Binder design against a DUF1543 domain

A phenylalanine on a target helix sits at the heart of this site, with acidic residues nearby. The target is a DUF1543 domain-containing protein from Bacteroidota, possibly just one domain of it, and its partner is a 63-residue minibinder. Every structure and every change in binding described here is a computer prediction, not a laboratory measurement.

Target sequence: MNSLKLYAVVLGGSAEKSNTELHDVVFTVGTTIEDCYFQLLEKWFGLPEKMHIDSYMELNVVDGYEISLQKEKSLEKDKKLFFINLGAYKKGDFMEHHANTFLVGRLATEIKKRAKEKLLKGYDEVHKDDLYEVDDMIAIEELDGYHVHLRPTDKHENLKPINGYHVLPKKVVKEFLELKK

Starting binder: MTKAERIMKKARKLIKKNNLKLDEDTEIFFSSYKNYIVLKLGISEEQAEKMMKELKEEIEKNQ

Modelled complex:
């Protein structure tokens, strides 16, 4: 039996009044990414006919925890799965730069600190004059009627994004829109 | 009408209007729609599977 997966998905496209391409990170449940297309269209804030998938990945092991989806609420009361998005303004750059990661933890302040350390590690150009802020910190606890369960594991984190400009079939988008009317 | 009956009525209307054939894109439609009605509209997985199978059989019969 194919198991249900938690996906993190980068969506791109445009909105009615946008001048530049817009992006969002959404989370969804399905056995394949194609199974999620209607859910992704529902979660997209922009024009459905302009939406595309920039990348996606299964969230299976994060930060020493194995992830599963259950109908039952998790017994874990303290630890949560987080998506963290850092923003920075580099001197001379017109637009903000972003880096992101996933962590498991209890306290927002601890998670923010760990995200900065993780994302800035190994960069030769880490400078005191760069402004790095946590722009977004999203707890991923429940979605689409499923609860996220976290189990400690010795398995290595091996999140593998599938990159590439994935365009939904126009016919499928049209059919979604007709069903919503 | 029941929720399932309303869903089937809408789906049949869409299939007829768009003259859907059993091809790769239509299979994507059915898999995504099945997942959607289960997760969003509260149809059981067993019932949703039966509903999609019935719709596919109707398309196949009319080809």
């Amino acid at each position: 039996m194919n198991s249900l997966k938690l996906y993190a998905v980068v969506l791109g496209g445009s909105a009615e009044k946008s001048n530049t391409e817009l992006h969002d990170v959404v989370f969804t449940v399905g056995t394949t990414i194609e199974d999620c297309y209607f859910q992704l269209l529902e979660k997209w804030f922009g024009l459905p006919e302009k939406m595309h998938i920039d990348s996606y990945m299964e969230l299976n092991v994060v930060d020493g925890y194995e992830i599963s989806l259950q109908k039952e609420k998790s017994l874990e009361k303290d630890k949560k799965l987080f998506f963290i998005n850092l923003g920075a303004y580099k001197k001379g750059d017109f637009m903000e730069h972003h880096a992101n990661t996933f962590l498991v933890g209890r306290l927002a302040t601890e998670i923010k600190k760990r995200a900065k350390e993780k994302l800035l590690k190994g960069y030769d150009e880490v400078h005191k004059d760069d402004l790095y802020e946590v722009d977004d910190m999203i707890a991923i606890e429940e979605l689409d009627g499923y609860h996220v369960h976290l189990r400690p594991t010795d398995k290595h984190e091996n999140l593998k994004p599938i990159n590439g400009y994935h365009v939904l079939p126009k016919k499928v988008v049209k059919e979604f829109l007709e069903l919503k009317k | 009408m029941t929720k399932a009956e309303r869903i089937m009525k809408k789906a049949r209307k869409l299939i007829k209007k768009n003259n859907l054939k059993l091809d790769e894109d239509t299979e994507i439609f059915f898999s995504s729609y099945k997942n959607y009605i289960v997760l969003k509209l509260g149809i059981s997985e067993e019932q949703a599977e039966k509903m999609m199978k019935e719709l596919k059989e109707e398309i196949e019969k009319n080809q």

The binder's second helix lies across that phenylalanine, F38, while its first helix meets the target's E175 and L179. Each mutant is made from, and compared with, the best design so far, called the template. All mutations are in the binder.

1. Q: Binder K40, on the second helix, forms a salt bridge with target E42. What does K40→A do? A: The mutation is computed to be unfavorable. Alanine only grazes target Q39, and the loss of the charge pair probably explains the drop. The template keeps K40.

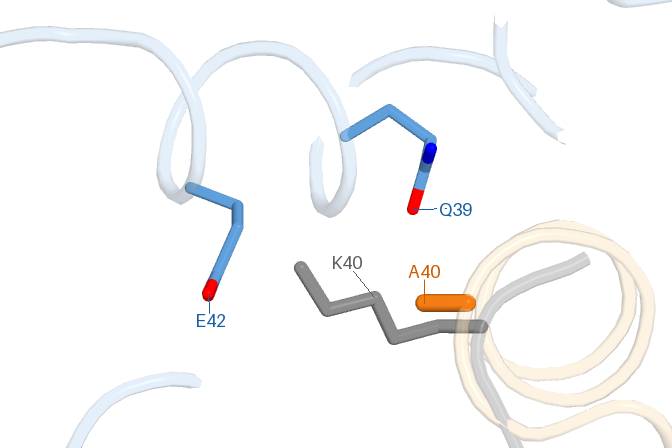
K40→A beside target Q39 and E42, with the old side chain gray, the new one orange and target residues blue. These views use one predicted model apiece and draw its polar contacts as dashes; the discussion ignores those that don't recur across predictions.

2. Q: Binder S32 rests on target F38 and hydrogen bonds to the backbone of Y37 and F38. How does S32→D fare? A: It comes out behind in the prediction. Aspartate packs against target D35, Y37 and F38, and its backbone partners become C36 and Y37. Placing one acid against another, D35, may cost more than these contacts return. Serine stays.

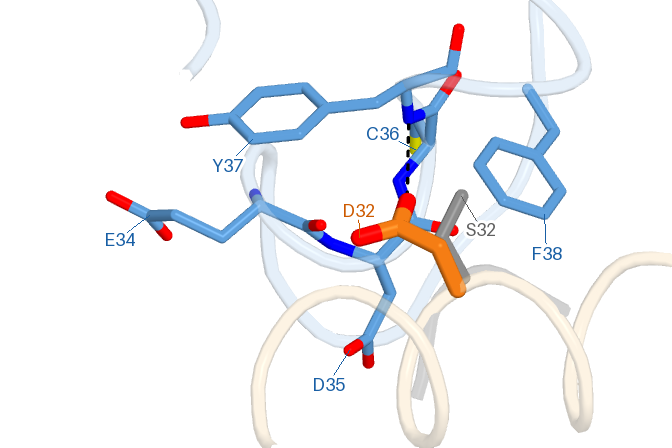
S32→D with target residues E34 through F38.

3. Q: Binder I28 packs against target Y37 and V172. What follows from I28→S? A: The mutant scores far below the template, and the model cannot place it reliably on the target. A small polar group presumably leaves this hydrophobic patch uncovered, so I28 is retained.

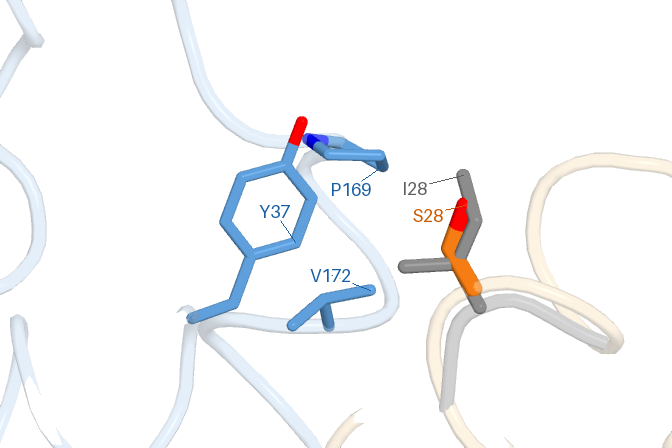
I28→S near target Y37, P169 and V172.

4. Q: Binder N35 leans on target D35 and hydrogen bonds to Q39 and to the backbone of V29 and D35. What happens with N35→Q? A: This mutant comes out ahead in the prediction and becomes the template. Glutamine keeps the D35 and Q39 contacts, packs against target G30, and bonds to both the backbone and side chain of T31, while the V29 bond drops out in this model. The extra methylene seems to give the amide useful reach.

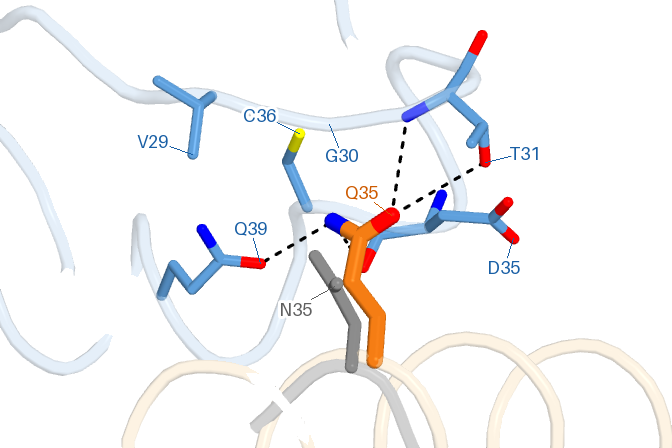
N35→Q among target V29, G30, T31, D35 and Q39.

5. Q: Binder Y36 lies against target F38, Q39 and E42 and hydrogen bonds to E42 and K180, while binder K40 now pairs with both E42 and D144. What about Y36→Q/K40→R? A: The pair is computed to be strongly unfavorable and is dropped. Glutamine still reaches F38 and E42 but loses Q39 and K180. Arginine keeps the salt bridges, yet comes close to the like charge of target K43. Either the missing ring or that repulsion could be responsible.

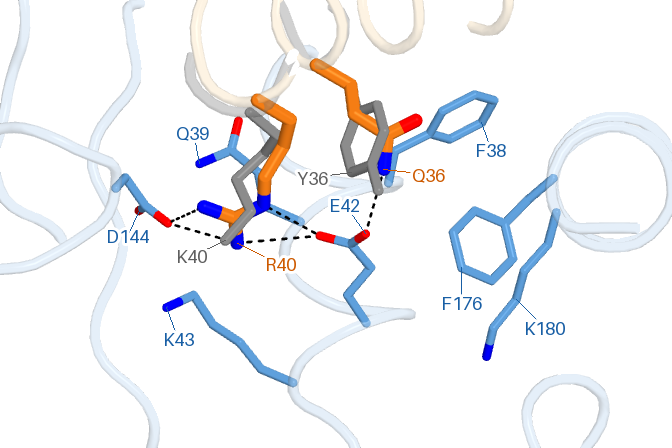
Y36→Q/K40→R with target F38, E42, K43, D144 and K180.

6. Q: Binder F29 sits against target F38, E175 and L179, and binder E45, on the third helix, touches target M1. How does F29→W/E45→D compare? A: It falls far behind in the prediction, leaving the template unchanged. Tryptophan keeps the old partners and adds target V172, while aspartate loses hold of M1. The larger ring may crowd the interface, but this mutant cannot separate the two effects.

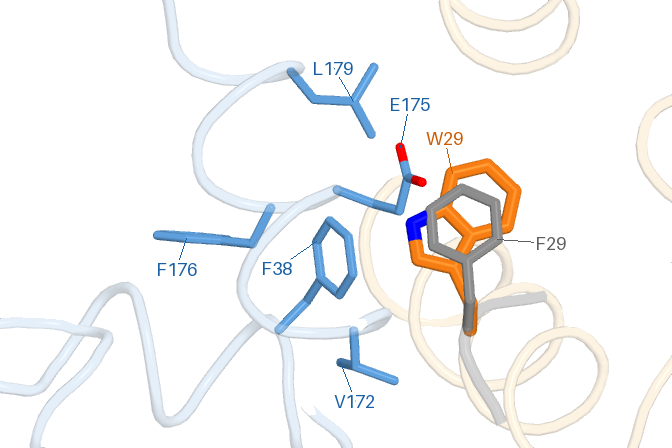
F29→W with target F38, V172, E175 and L179.

7. Q: Binder K10, on the first helix, hydrogen bonds to the backbone of target K181, and binder Y36 spans target F38, Q39, E42 and K180. What is the effect of K10→Y/Y36→W? A: The mutant scores well below the template and is set aside. Y10 merely brushes target L179. W36 still contacts F38, Q39 and E42 but loses the K180 bond, and binder K40 loses its bridge to target D144. Both mutations give up a polar link to the target's tail, and either may contribute.

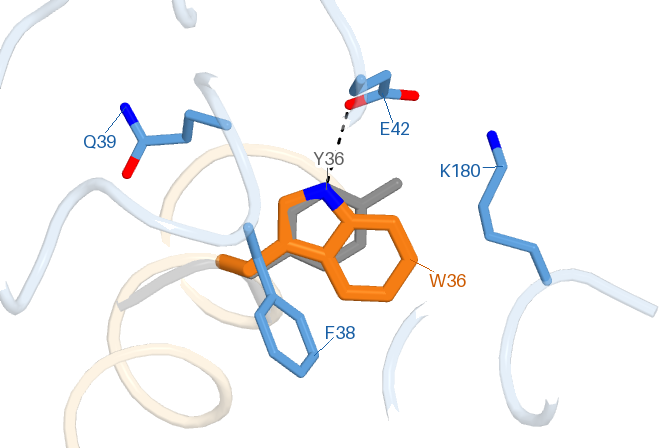
Y36→W with target F38, Q39, E42 and K180.

8. Q: Binder A11 only just reaches target L179, and binder L20, in the loop after the first helix, packs against target E175. What does A11→M/L20→F bring? A: The pair is computed to be favorable, and both mutations enter the template. Methionine packs against L179, and phenylalanine covers target K171 as well as E175. Binder K17 gains a salt bridge to target E178, although binder D23 and T26 lose their polar links to K171. Fuller packing along this target helix is the likely benefit, with neither mutation's share known.

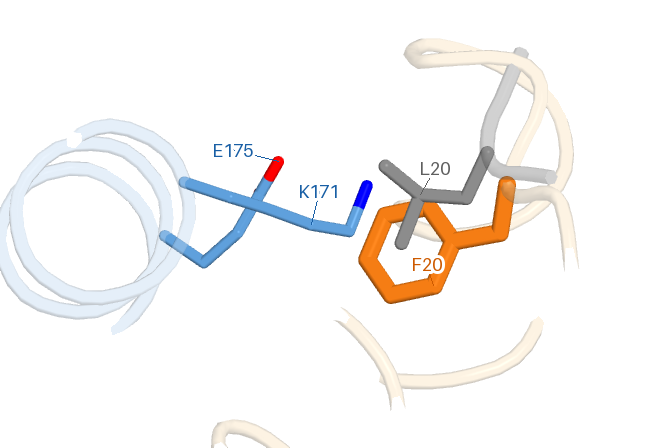
L20→F beside target K171 and E175.

9. Q: Binder M52, on the third helix, has no lasting contact with the target. Does M52→L matter? A: The prediction is essentially level. Leucine also stays clear of the target, as expected for a conservative swap away from the interface. The template keeps methionine.

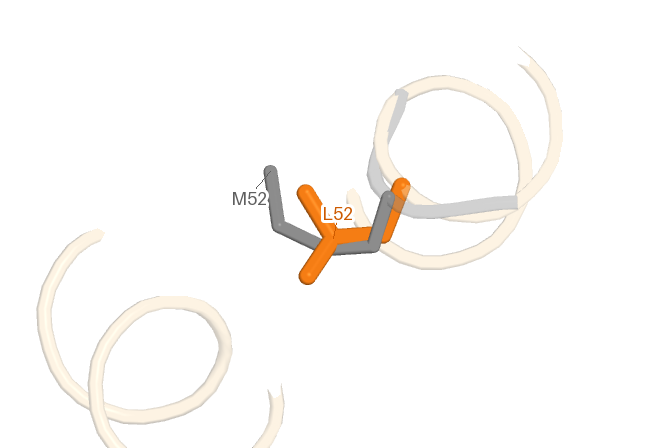
M52→L, with no target residue close enough to draw.

10. Q: Binder R12, on the first helix, makes no stable target contact. What comes of R12→K? A: The mutant scores about even with the template. Lysine preserves the charge and likewise finds no partner, which probably explains the indifference. R12 remains.

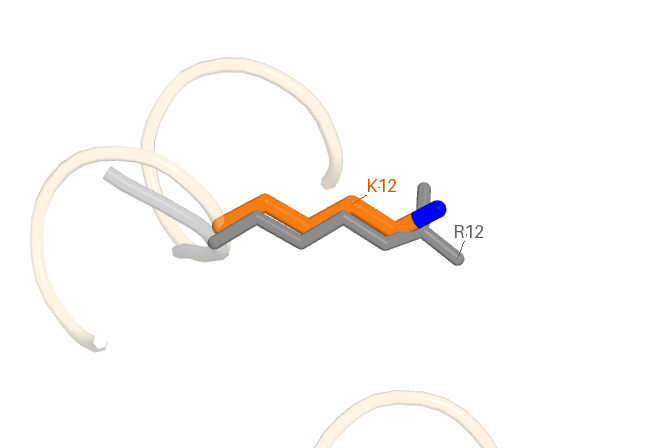
R12→K, with no target residue within drawing range.

11. Q: In the current template, binder K10 only skims target L179 and K181. How does K10→R do? A: It comes out behind in the prediction and is not adopted. Arginine hydrogen bonds to the backbone of both residues, but binder K17 loses its bridge to target E178 and binder Y36 its packing on target Q39. The new bonds may be bought at the expense of better contacts elsewhere.

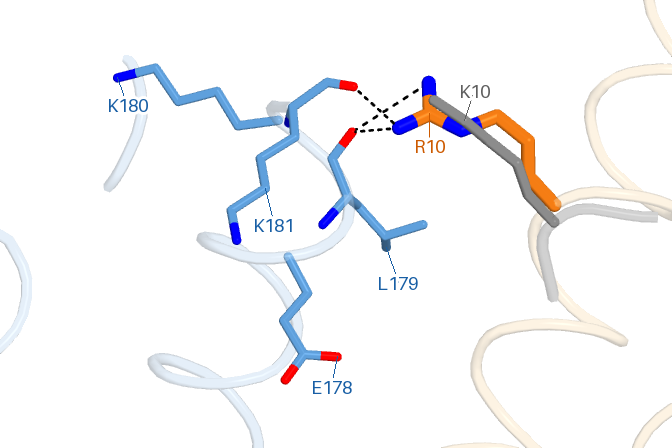
K10→R alongside target residues E178 through K181.

12. Q: Binder Y33 packs against target F38 and L179. What is the result of Y33→N? A: The mutation is computed to be highly unfavorable, and no dependable bound arrangement emerges. A short amide probably cannot replace a ring that spans hydrophobic residues from two target helices. Tyrosine stays.

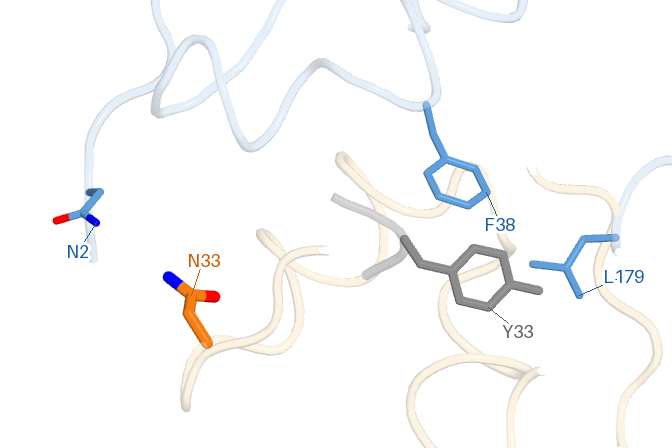
Y33→N, overlaid on the template's pose, with target N2, F38 and L179.

13. Q: Binder E45 rests against target M1. What does the charge reversal E45→K do? A: It is computed to be about neutral. Lysine makes no steady contact, suggesting that this residue's touch on M1 contributes little. That also points toward F29→W as the costlier mutation in mutant 6, without proving it. E45 is kept.

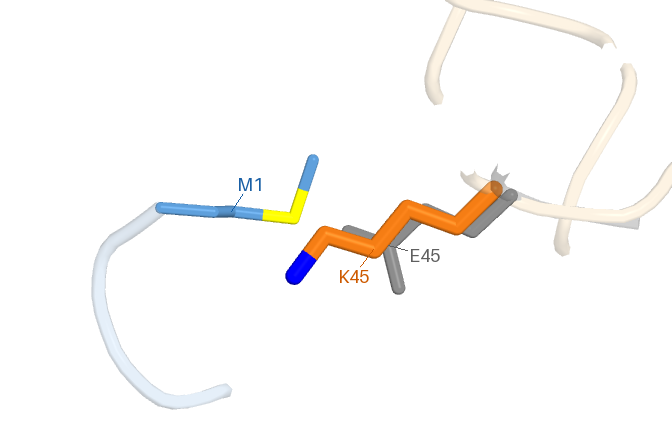
E45→K near target M1.

14. Q: Binder L14 packs against target E175, E178 and L179. Binder Q35 lies on target G30 and D35, bonding to Q39 and the backbone of V29, T31 and D35. How does L14→Y/Q35→H fare? A: It scores far below the template and is discarded. The model finds no convincing pose, so there are no new contacts to interpret. Each mutation puts a rigid ring into a well-contacted spot, and either might fit poorly.

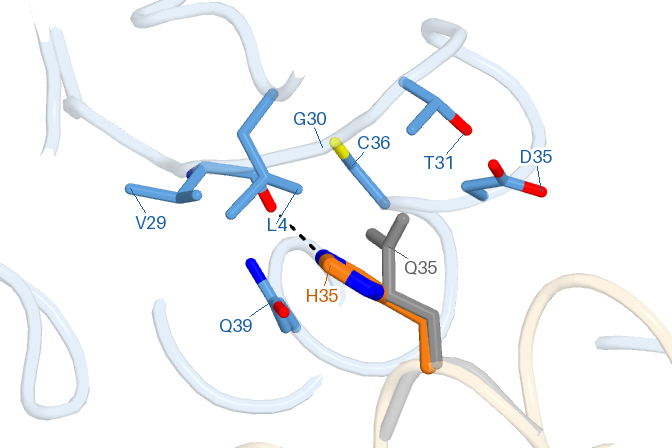
Q35→H among target V29, G30, T31, D35 and Q39.

15. Q: Binder Q35 holds the same hydrogen-bond network, and binder L39 packs against target D144 and Y146. What happens with Q35→L/L39→K? A: The mutant comes out far behind in the prediction, and the template stands. L35 packs against target D35 and Q39 but its side chain cannot hydrogen bond. K39 touches D144 and Y146 without forming a salt bridge. The lost network is a plausible cause, though a charge at position 39 may also hurt.

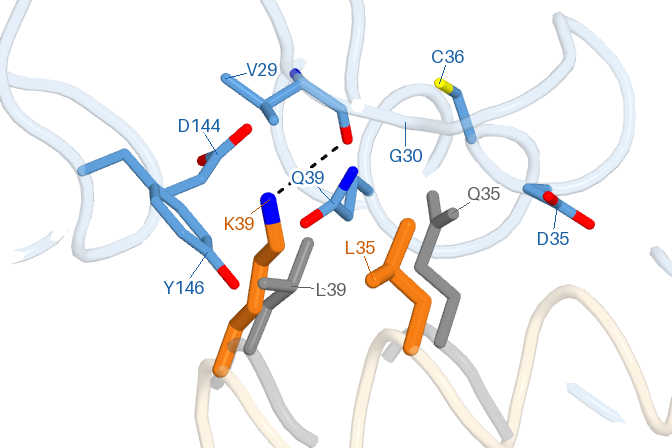
Q35→L/L39→K with target V29, G30, D35, Q39, D144 and Y146.

16. Q: Binder K17 forms a salt bridge with target E178. What does K17→F do? A: The change is computed to be very unfavorable. Phenylalanine finds no steady partner, so a charge pair is apparently traded for an idle hydrophobic ring. K17 is retained.

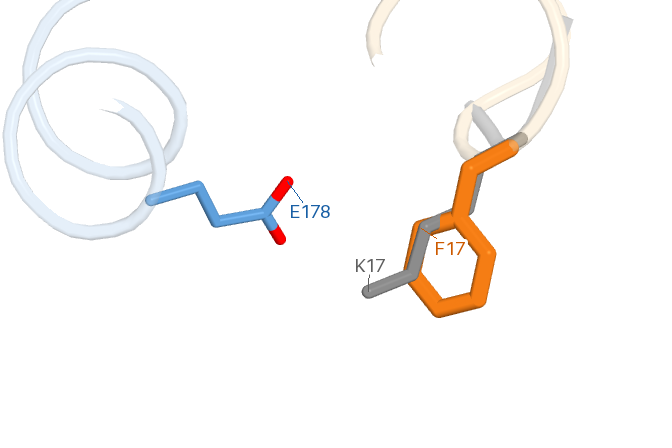
K17→F near target E178.

17. Q: Binder K34, on the second helix, has no persistent target contact. What follows from K34→Y? A: The mutant scores above the template and replaces it. Tyrosine packs against target M1, and binder K40 gains packing on target D144. The ring may extend the edge of the interface, or removing the lysine may itself help.

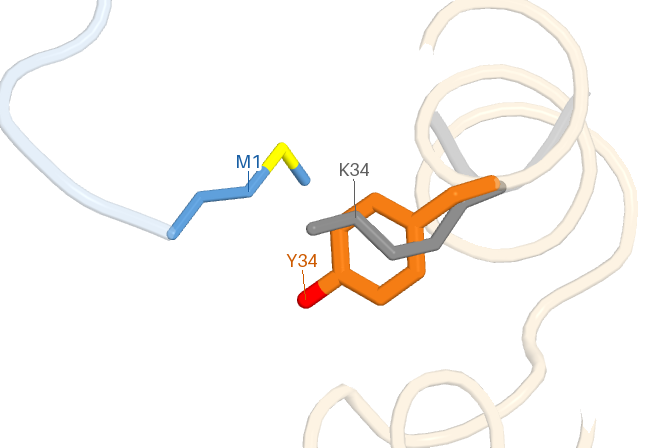
K34→Y beside target M1.

18. Q: Binder Y34 lies against target M1. What about removing its hydroxyl with Y34→F? A: The prediction is much the same, and tyrosine stays. Phenylalanine has no steady target contact, so neither the hydroxyl nor the M1 packing seems essential. The contacts alone do not explain why tyrosine outscores lysine here.

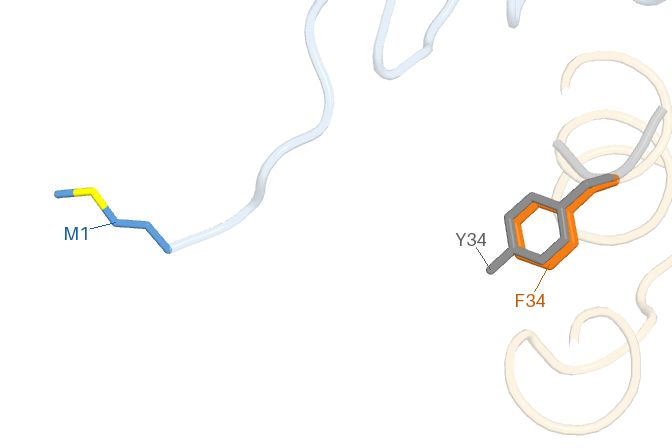
Y34→F near target M1.

The best design overall is mutant 17, carrying A11→M/L20→F/K34→Y/N35→Q. It comes out far ahead of the start in the prediction, and its interface is modelled with confidence.

Final binder: MTKAERIMKKMRKLIKKNNFKLDEDTEIFFSSYYQYIVLKLGISEEQAEKMMKELKEEIEKNQ

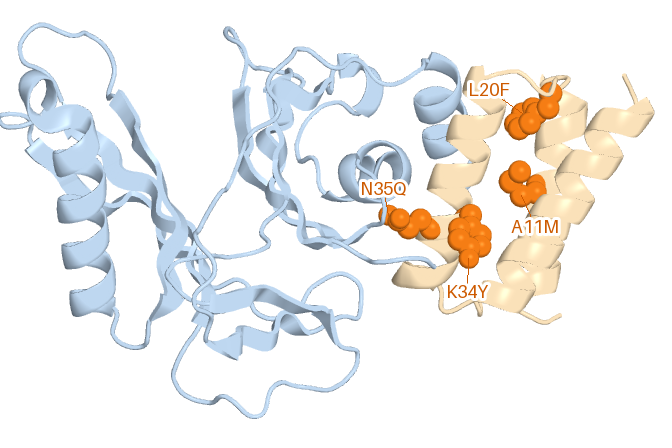
The final complex, with the target pale blue, the binder pale orange and side chains that differ from the start as orange spheres.

What does this target want from a binder? The predictions favor a hydrophobic center: binder I28 against target Y37 and V172, and the rings of binder F29, Y33 and Y36 around target F38. Shrinking I28 or Y33 to a small polar residue is computed to be very costly, and mutants with tryptophan at 29 or 36 also score poorly, though each carries another mutation. Along the target helix from K171 to L179, the predictions favor keeping binder L14 and adding M11 and F20 together.

Around that center, they favor glutamine at binder position 35, reaching the target's backbone near T31 and D35, and lysines at 17 and 40, facing target E178 and E42/D144. Binder L39 covers target Y146, and either tyrosine or phenylalanine suits binder position 34. The swaps tried alone at 12, 45 and 52 make little computed difference. The predictions argue against aspartate at 32, arginine at 10, and giving up the salt bridges at 17 or 40.